User: The target is Activator of HSP90 ATPase, from Micrococcales.

Target sequence: MRASRDSVSVAHVVAVTPDVVWRALTVDRVAWWPDLRFDAAVGATVAETWIEAGRQRQAHGIVTRCEEPGVLAFRWREDGWAAPLEVTFRLEPHGAATSVTITETGFRHAGVPPTLADEHEEGWSYHLTRLARACGMIEAYRPRIERTP

Starting minibinder: SAEFEIIMQELYYGAKYFASRGRDPKDLVRRMLREIDEADDDDLDDEEREFEAALRRFLLRLLQ

Backbone model:
Amino acid sequence: MRASRDSVSVAHVVAVTPDVVWRALTVDRVAWWPDLRFDAAVGATVAETWIEAGRQRQAHGIVTRCEEPGVLAFRWREDGWAAPLEVTFRLEPHGAATSVTITETGFRHAGVPPTLADEHEEGWSYHLTRLARACGMIEAYRPRIERTP
Amino acid sequence: SAEFEIIMQELYYGAKYFASRGRDPKDLVRRMLREIDEADDDDLDDEEREFEAALRRFLLRLLQ
């Protein structure tokens, strides 16, 4: 049995600017993660409802940081947890691209199953691929940079 | 290609994600196929059309 860890972190470089990633994460999120709902404003409620093994599950929380286009954070929990987890998206310029890092912290004090951090690391890896592909779809609509006279 | 690598990563992590939630991983593949079919392809060049067709065939094979 592995010792529990307090945090997980996943990262990917996405071939668009931070503003494009920000729009996919906020305005366009319903297209790739419709079960996760929040307005992009500090203090806005966060909710996710999903089905797991035939049962409806819910997580609830609040947006804690909203610093466009670089940082979005929220905390969330399910009923019965001792404390919430905090999720942070960091969008950093990486040349003409963006380095996207998702970090979730607080597992040691949340009173959650010892496997949850590993499960969430895989889940964040999945959602990050969804974000990256959603940005590629948005990229298809961008204006052409090199216009011919 | 970067697009192919993102798609392969989505399949890898998505299969794990679906399994952890008790969902059929083939539902992931069906969704990806729908997204390909619904994408606006009016401006695709021949190479992009060939990539999309090959990807579609690959995903359909995963449903077999």

Reply: All structures and effects on binding here are computed predictions, not measurements.

User: What do the binder edits K16→Y and E35→Q do?

Reply: They are predicted to weaken binding greatly. In the starting design, our template, K16 forms a salt bridge with target E122, and E35 pairs with target R130 and R133. The edited binder cannot be placed reliably, plausibly because neutral side chains give up charge pairing on both the first and second helices.

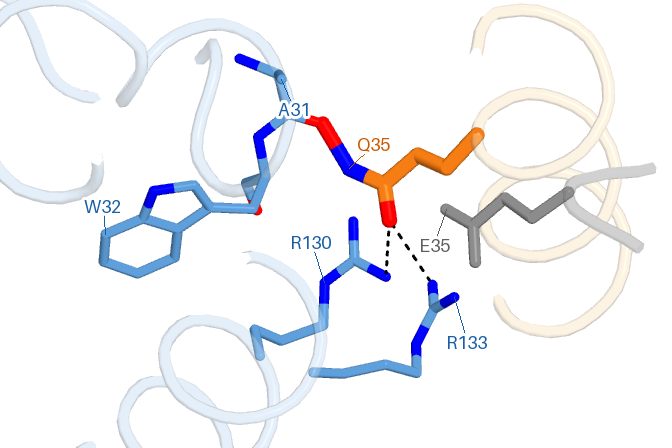
E35→Q near target A31, W32, R130 and R133, with the old side chain gray, the new one orange and target residues blue. Throughout, dashed lines are the polar contacts of just the one model drawn; the description keeps to bonds found in a majority of the models.

User: What about Y13→M with D40→L?

Reply: This pair is expected to hurt badly. Y13, on the first helix, rests against target S125 and Y126, while loop residue D40 only grazes target Y141. No dependable binding arrangement emerges. Losing the broad aromatic ring is a likely cause, though the effects cannot be separated.

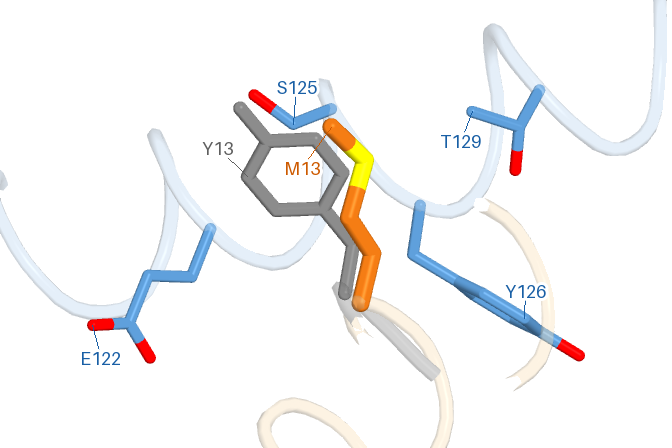
Y13→M beside target E122, S125, Y126 and T129.

User: And I7→Q, Y13→I and Y17→N?

Reply: They are predicted to be very harmful. The template's Y17 lies against target G123, Y126 and H127, hydrogen bonding to the histidine, while I7 just brushes target R133. The new contacts are uncertain, but replacing both tyrosines with smaller residues probably removes much of the packing around target Y126.

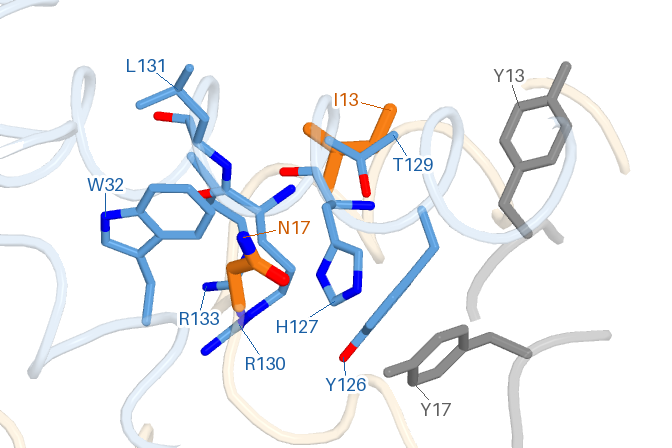
Y17→N and Y13→I, laid onto the template's pose, near target Y126, H127 and R130.

User: How does a design with E10→Y and M32→D fare?

Reply: Binding is predicted to weaken sharply, with no clear position for the binder. E10, on the first helix, forms salt bridges with target R130 and R133, which tyrosine cannot replace. M32 scarcely reaches target R133, but a charged aspartate there might disturb the binder's second helix.

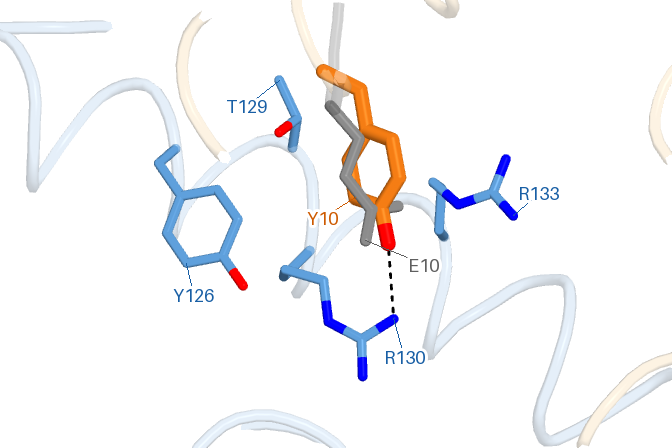
E10→Y among target Y126, T129, R130 and R133.

User: Suppose the edits are Y13→P, G14→S and F18→M.

Reply: These are expected to hurt severely. All three positions face target Y126, with Y13 packed against it and G14 and F18 at the edge of contact. The complex is too uncertain to interpret, although proline both removes the ring and is likely to distort the first helix.

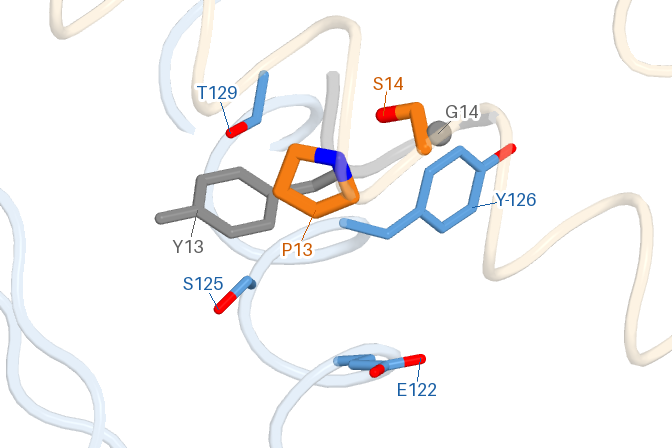
Y13→P and G14→S near target E122, S125, Y126 and T129.

User: What happens with I6→M, E10→S and Y13→S?

Reply: The combination is predicted to be highly harmful. I6 sits against target A132 and R133, and without a trustworthy placement, methionine's fit there is unknown. The small serines presumably reproduce neither the salt bridges of E10 nor the packing of Y13.

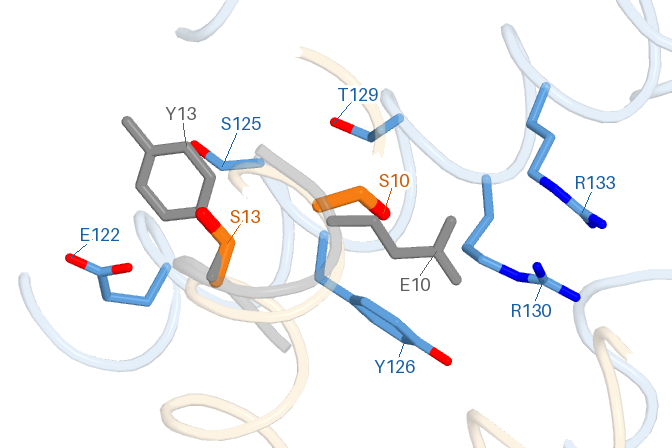
E10→S and Y13→S facing target S125, Y126, R130 and R133.

User: How about K16→E, S20→G and E35→R?

Reply: They are predicted to weaken binding drastically, leaving the binder's position unresolved. In the template's arrangement, E16 would face target E122 and R35 would face target R130 and R133, likely turning attraction into repulsion. S20 hardly meets target E52, but glycine could loosen the helix.

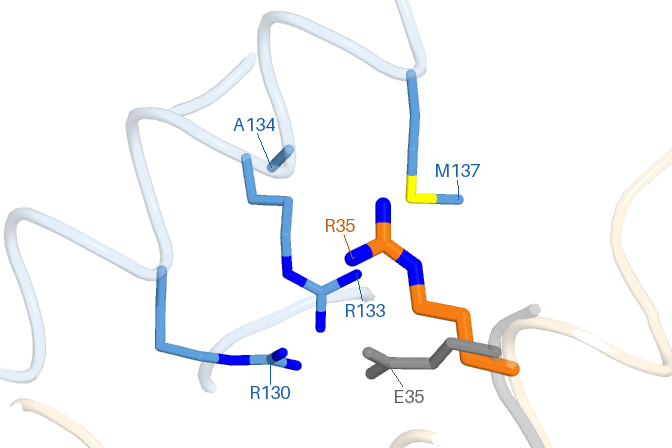
E35→R, laid onto the template's pose, near target R130, R133, A134 and M137.

User: And I6→D, E10→F and Y13→P?

Reply: This set is expected to hurt a great deal. It puts a charge where I6 offers nonpolar packing, removes the acid that pairs with the target's arginines, and inserts proline mid-helix. Any of these could explain why no credible complex appears.

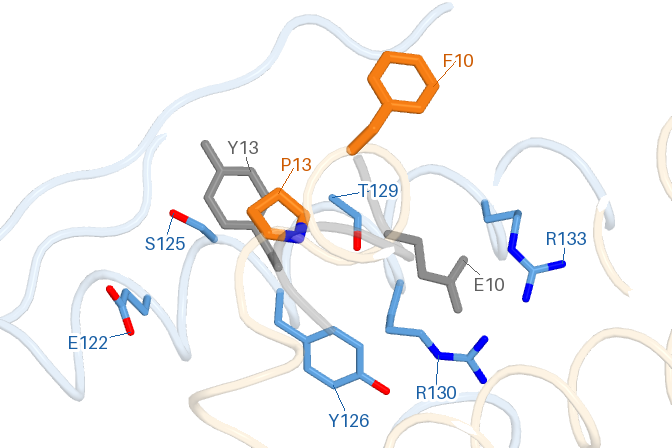
E10→F and Y13→P, laid onto the template's pose, beside target S125, Y126, R130 and R133.

User: What do I7→G, Q9→T and R21→W do?

Reply: They are predicted to be very harmful. R21 forms a salt bridge with target E48, leans on target W50 and shares a backbone hydrogen bond with target A53. I7 only skims target R133, as Q9 does target H12 and T129. The new arrangement is uncertain; tryptophan may fit poorly, or glycine and threonine may destabilize the helix.

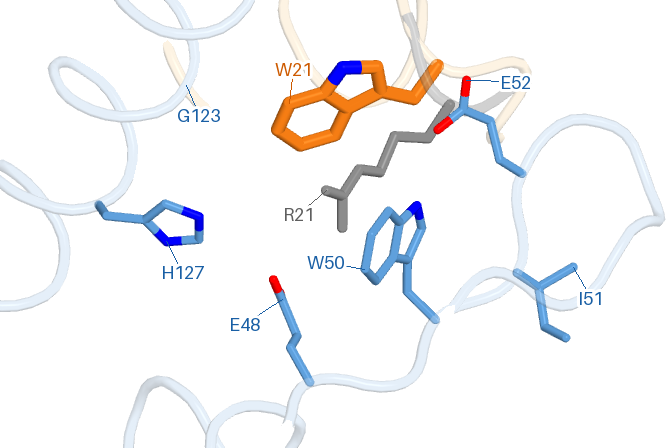
R21→W, laid onto the template's pose, near target E48, W50, I51 and E52.

User: What about F18→H with R31→M?

Reply: This pair is predicted to strengthen binding, and the design becomes the template. Where F18 scarcely reaches target Y126, H18 packs against it and forms a hydrogen bond. On the second helix, R31 hydrogen bonds to that same tyrosine but holds its positive charge close to target R130. M31 keeps the packing against R130 without the charge.

A reasonable inference is that methionine relieves repulsion while histidine takes over the hydrogen bond, though neither edit is seen alone. Elsewhere, binder R21 loses its salt bridge with target E48.

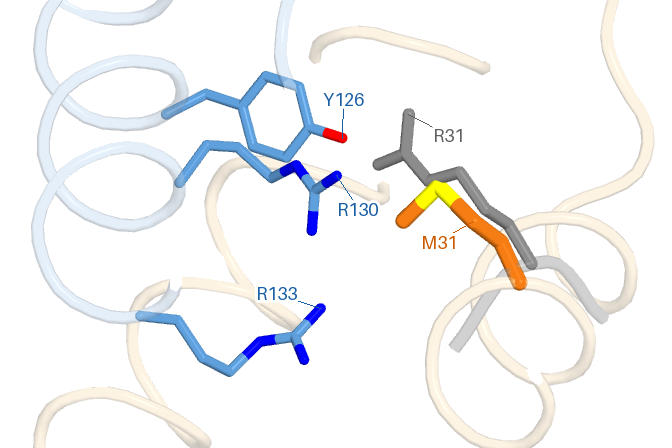
R31→M beside target Y126, R130 and R133.

User: On that template, what do Y13→R and D40→E do?

Reply: They are expected to hurt greatly. R13 still lies against target S125 and Y126, while E40 loses the contact D40 now makes with target Y141. Salt bridges even appear from binder E3, R21 and R23 to target R144, E48 and D35, respectively. The contacts do not explain so large a setback.

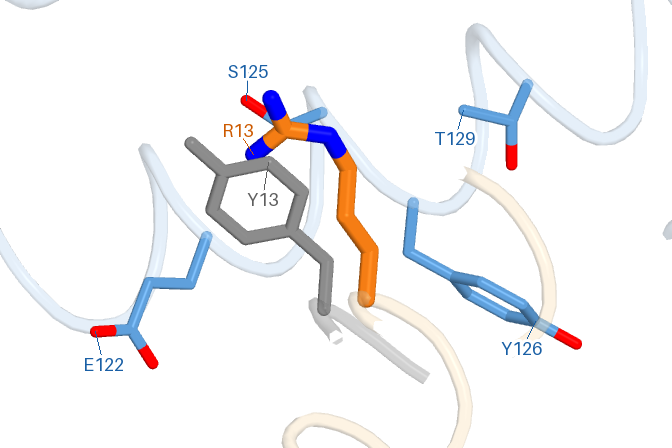
Y13→R beside target E122, S125, Y126 and T129.

User: And R21→E with L28→I?

Reply: Binding is predicted to weaken severely, and no reliable placement remains. In this template, R21 rests on target W50 and E52, and L28 lightly touches target Y126. Glutamate may be repelled by target E48 and E52, while isoleucine's branching could disturb the second helix.

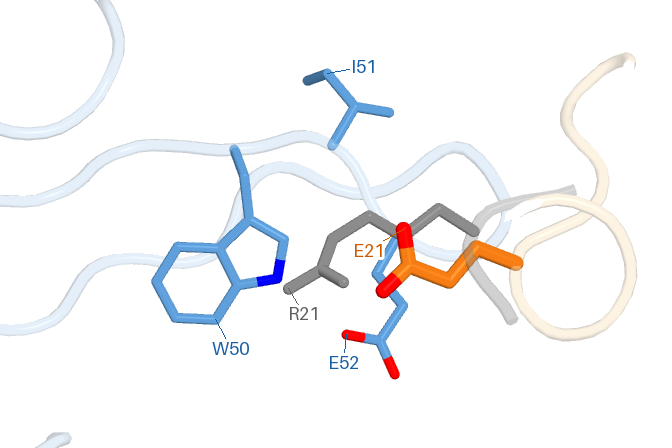
R21→E, laid onto the template's pose, by target W50, I51 and E52.

User: How do I6→V and M32→F fare?

Reply: They are predicted to be harmful. I6 now nestles against target H12 and A132, whereas the shorter valine only grazes them and target T129. F32 meets target R133 more fully than methionine does, which may not make up for the looser fit at position 6.

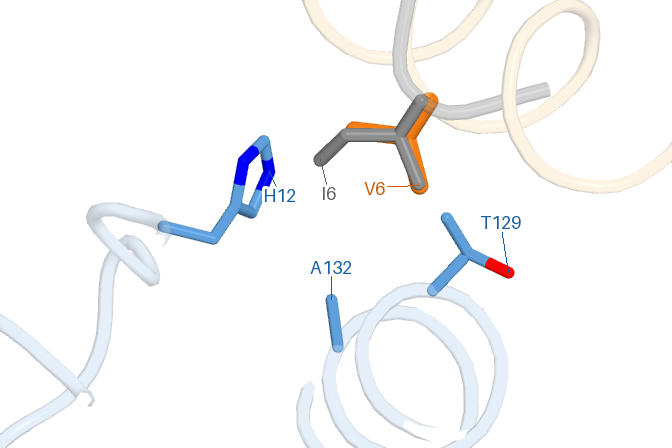
I6→V near target H12, T129 and A132.

User: What happens with E3→M, I6→L and S20→R?

Reply: These are expected to help, and they are carried forward into the template. E3 has no lasting target contact, but M3 packs against target M137. L6 keeps isoleucine's contacts with target H12 and A132 and adds T129 and R133. Where S20 just brushes target E52, R20 lies along target E119 and forms a salt bridge with target E122.

The first helix seems to gain nonpolar packing at one end and charge pairing at the other, though no single edit can take the credit.

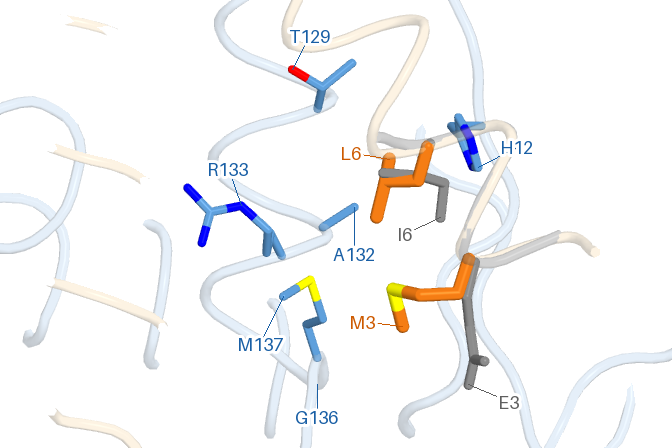
I6→L and E3→M among target H12, T129, A132, R133 and M137.

User: From there, what about E10→Q, Y13→F and D45→Y?

Reply: They are predicted to weaken binding. Q10 stays against target Y126, T129 and R130 and hydrogen bonds to T129 and R133, but the salt bridges of E10 are gone. F13 retains target S125 and Y126 while losing tyrosine's contact with E122. Loop position 45 has no stable target contact either way.

Binder I7 also gains packing against target R133, and L6 loses target H12. Neutral hydrogen bonds may be a poor substitute for charge pairing here, although the missing tyrosine hydroxyl could matter too.

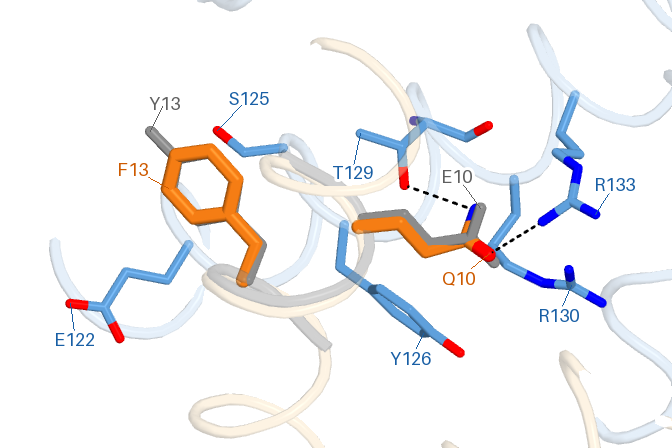
E10→Q and Y13→F facing target E122, Y126, T129, R130 and R133.

User: And I7→Y, R23→F and E48→Q in the binder?

Reply: This design's edits are expected to hurt. Y7 packs more fully against target R133, but loop residue R23 trades its salt bridge with target D35 for phenylalanine's glancing contact with target I51. Binder position 48, on the third helix, makes no persistent target contact before or after. The lost salt bridge is a plausible cause.

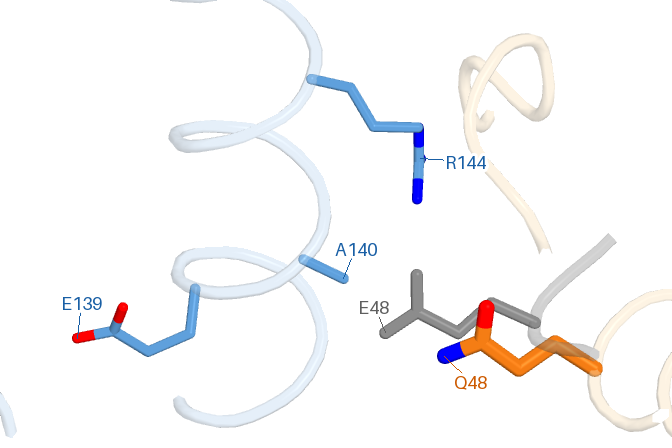
Binder E48→Q with target E139, A140 and R144.

User: What do A39→L and D43→A do?

Reply: These loop edits are predicted to be harmless, leaving binding about the same, so the template stays. L39 gains packing against target M137, A43 gives up aspartate's faint contact with target A140, and binder L6 loses target H12. The gains and losses may cancel.

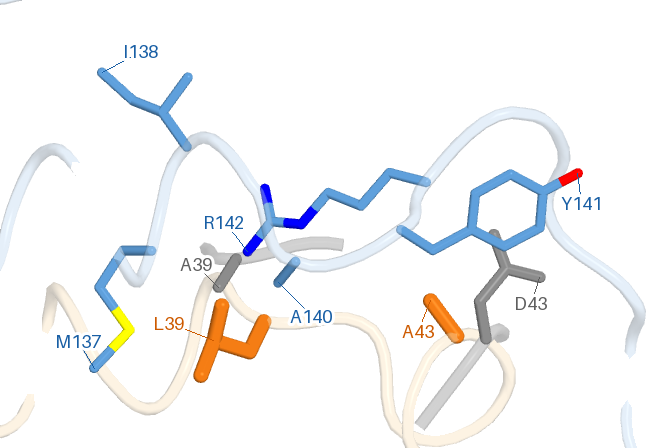
D43→A and A39→L near target M137, A140 and Y141.

User: Which design is best overall?

Reply: It carries E3→M, I6→L, F18→H, S20→R and R31→M, which together are predicted to strengthen binding greatly over the start, with a confidently modelled interface.

Its sequence is: SAMFELIMQELYYGAKYHARRGRDPKDLVRMMLREIDEADDDDLDDEEREFEAALRRFLLRLLQ

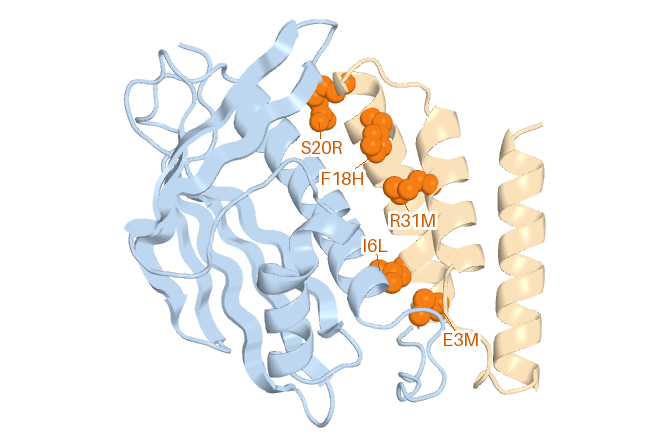
The final complex, with the target pale blue, the binder pale orange and side chains that differ from the start as orange spheres.

User: What does this target want from a binder?

Reply: The predictions favor a first helix lying along the target helix that spans E119 to R133, supported by the second. Target Y126 is central, surrounded by the rings of binder Y13, Y17 and H18, with H18 hydrogen bonding and L28 adding nonpolar packing. Acids at binder positions 10 and 35 pair with target R130 and R133, and neutral M31 rests against R130.

At one end, the predictions favor nonpolar side chains with enough reach: M3 against target M137, and L6 among target H12, T129, A132 and R133. At the other they favor positive ones: K16 and R20 for target E122, R21 for target W50 and E52, and R23 for target D35.

They disfavor designs that neutralize or reverse these paired charges, replace Y13 or Y17, shorten position 6, or introduce proline or glycine into the first helix. Because every design combines edits, each of these preferences remains an inference.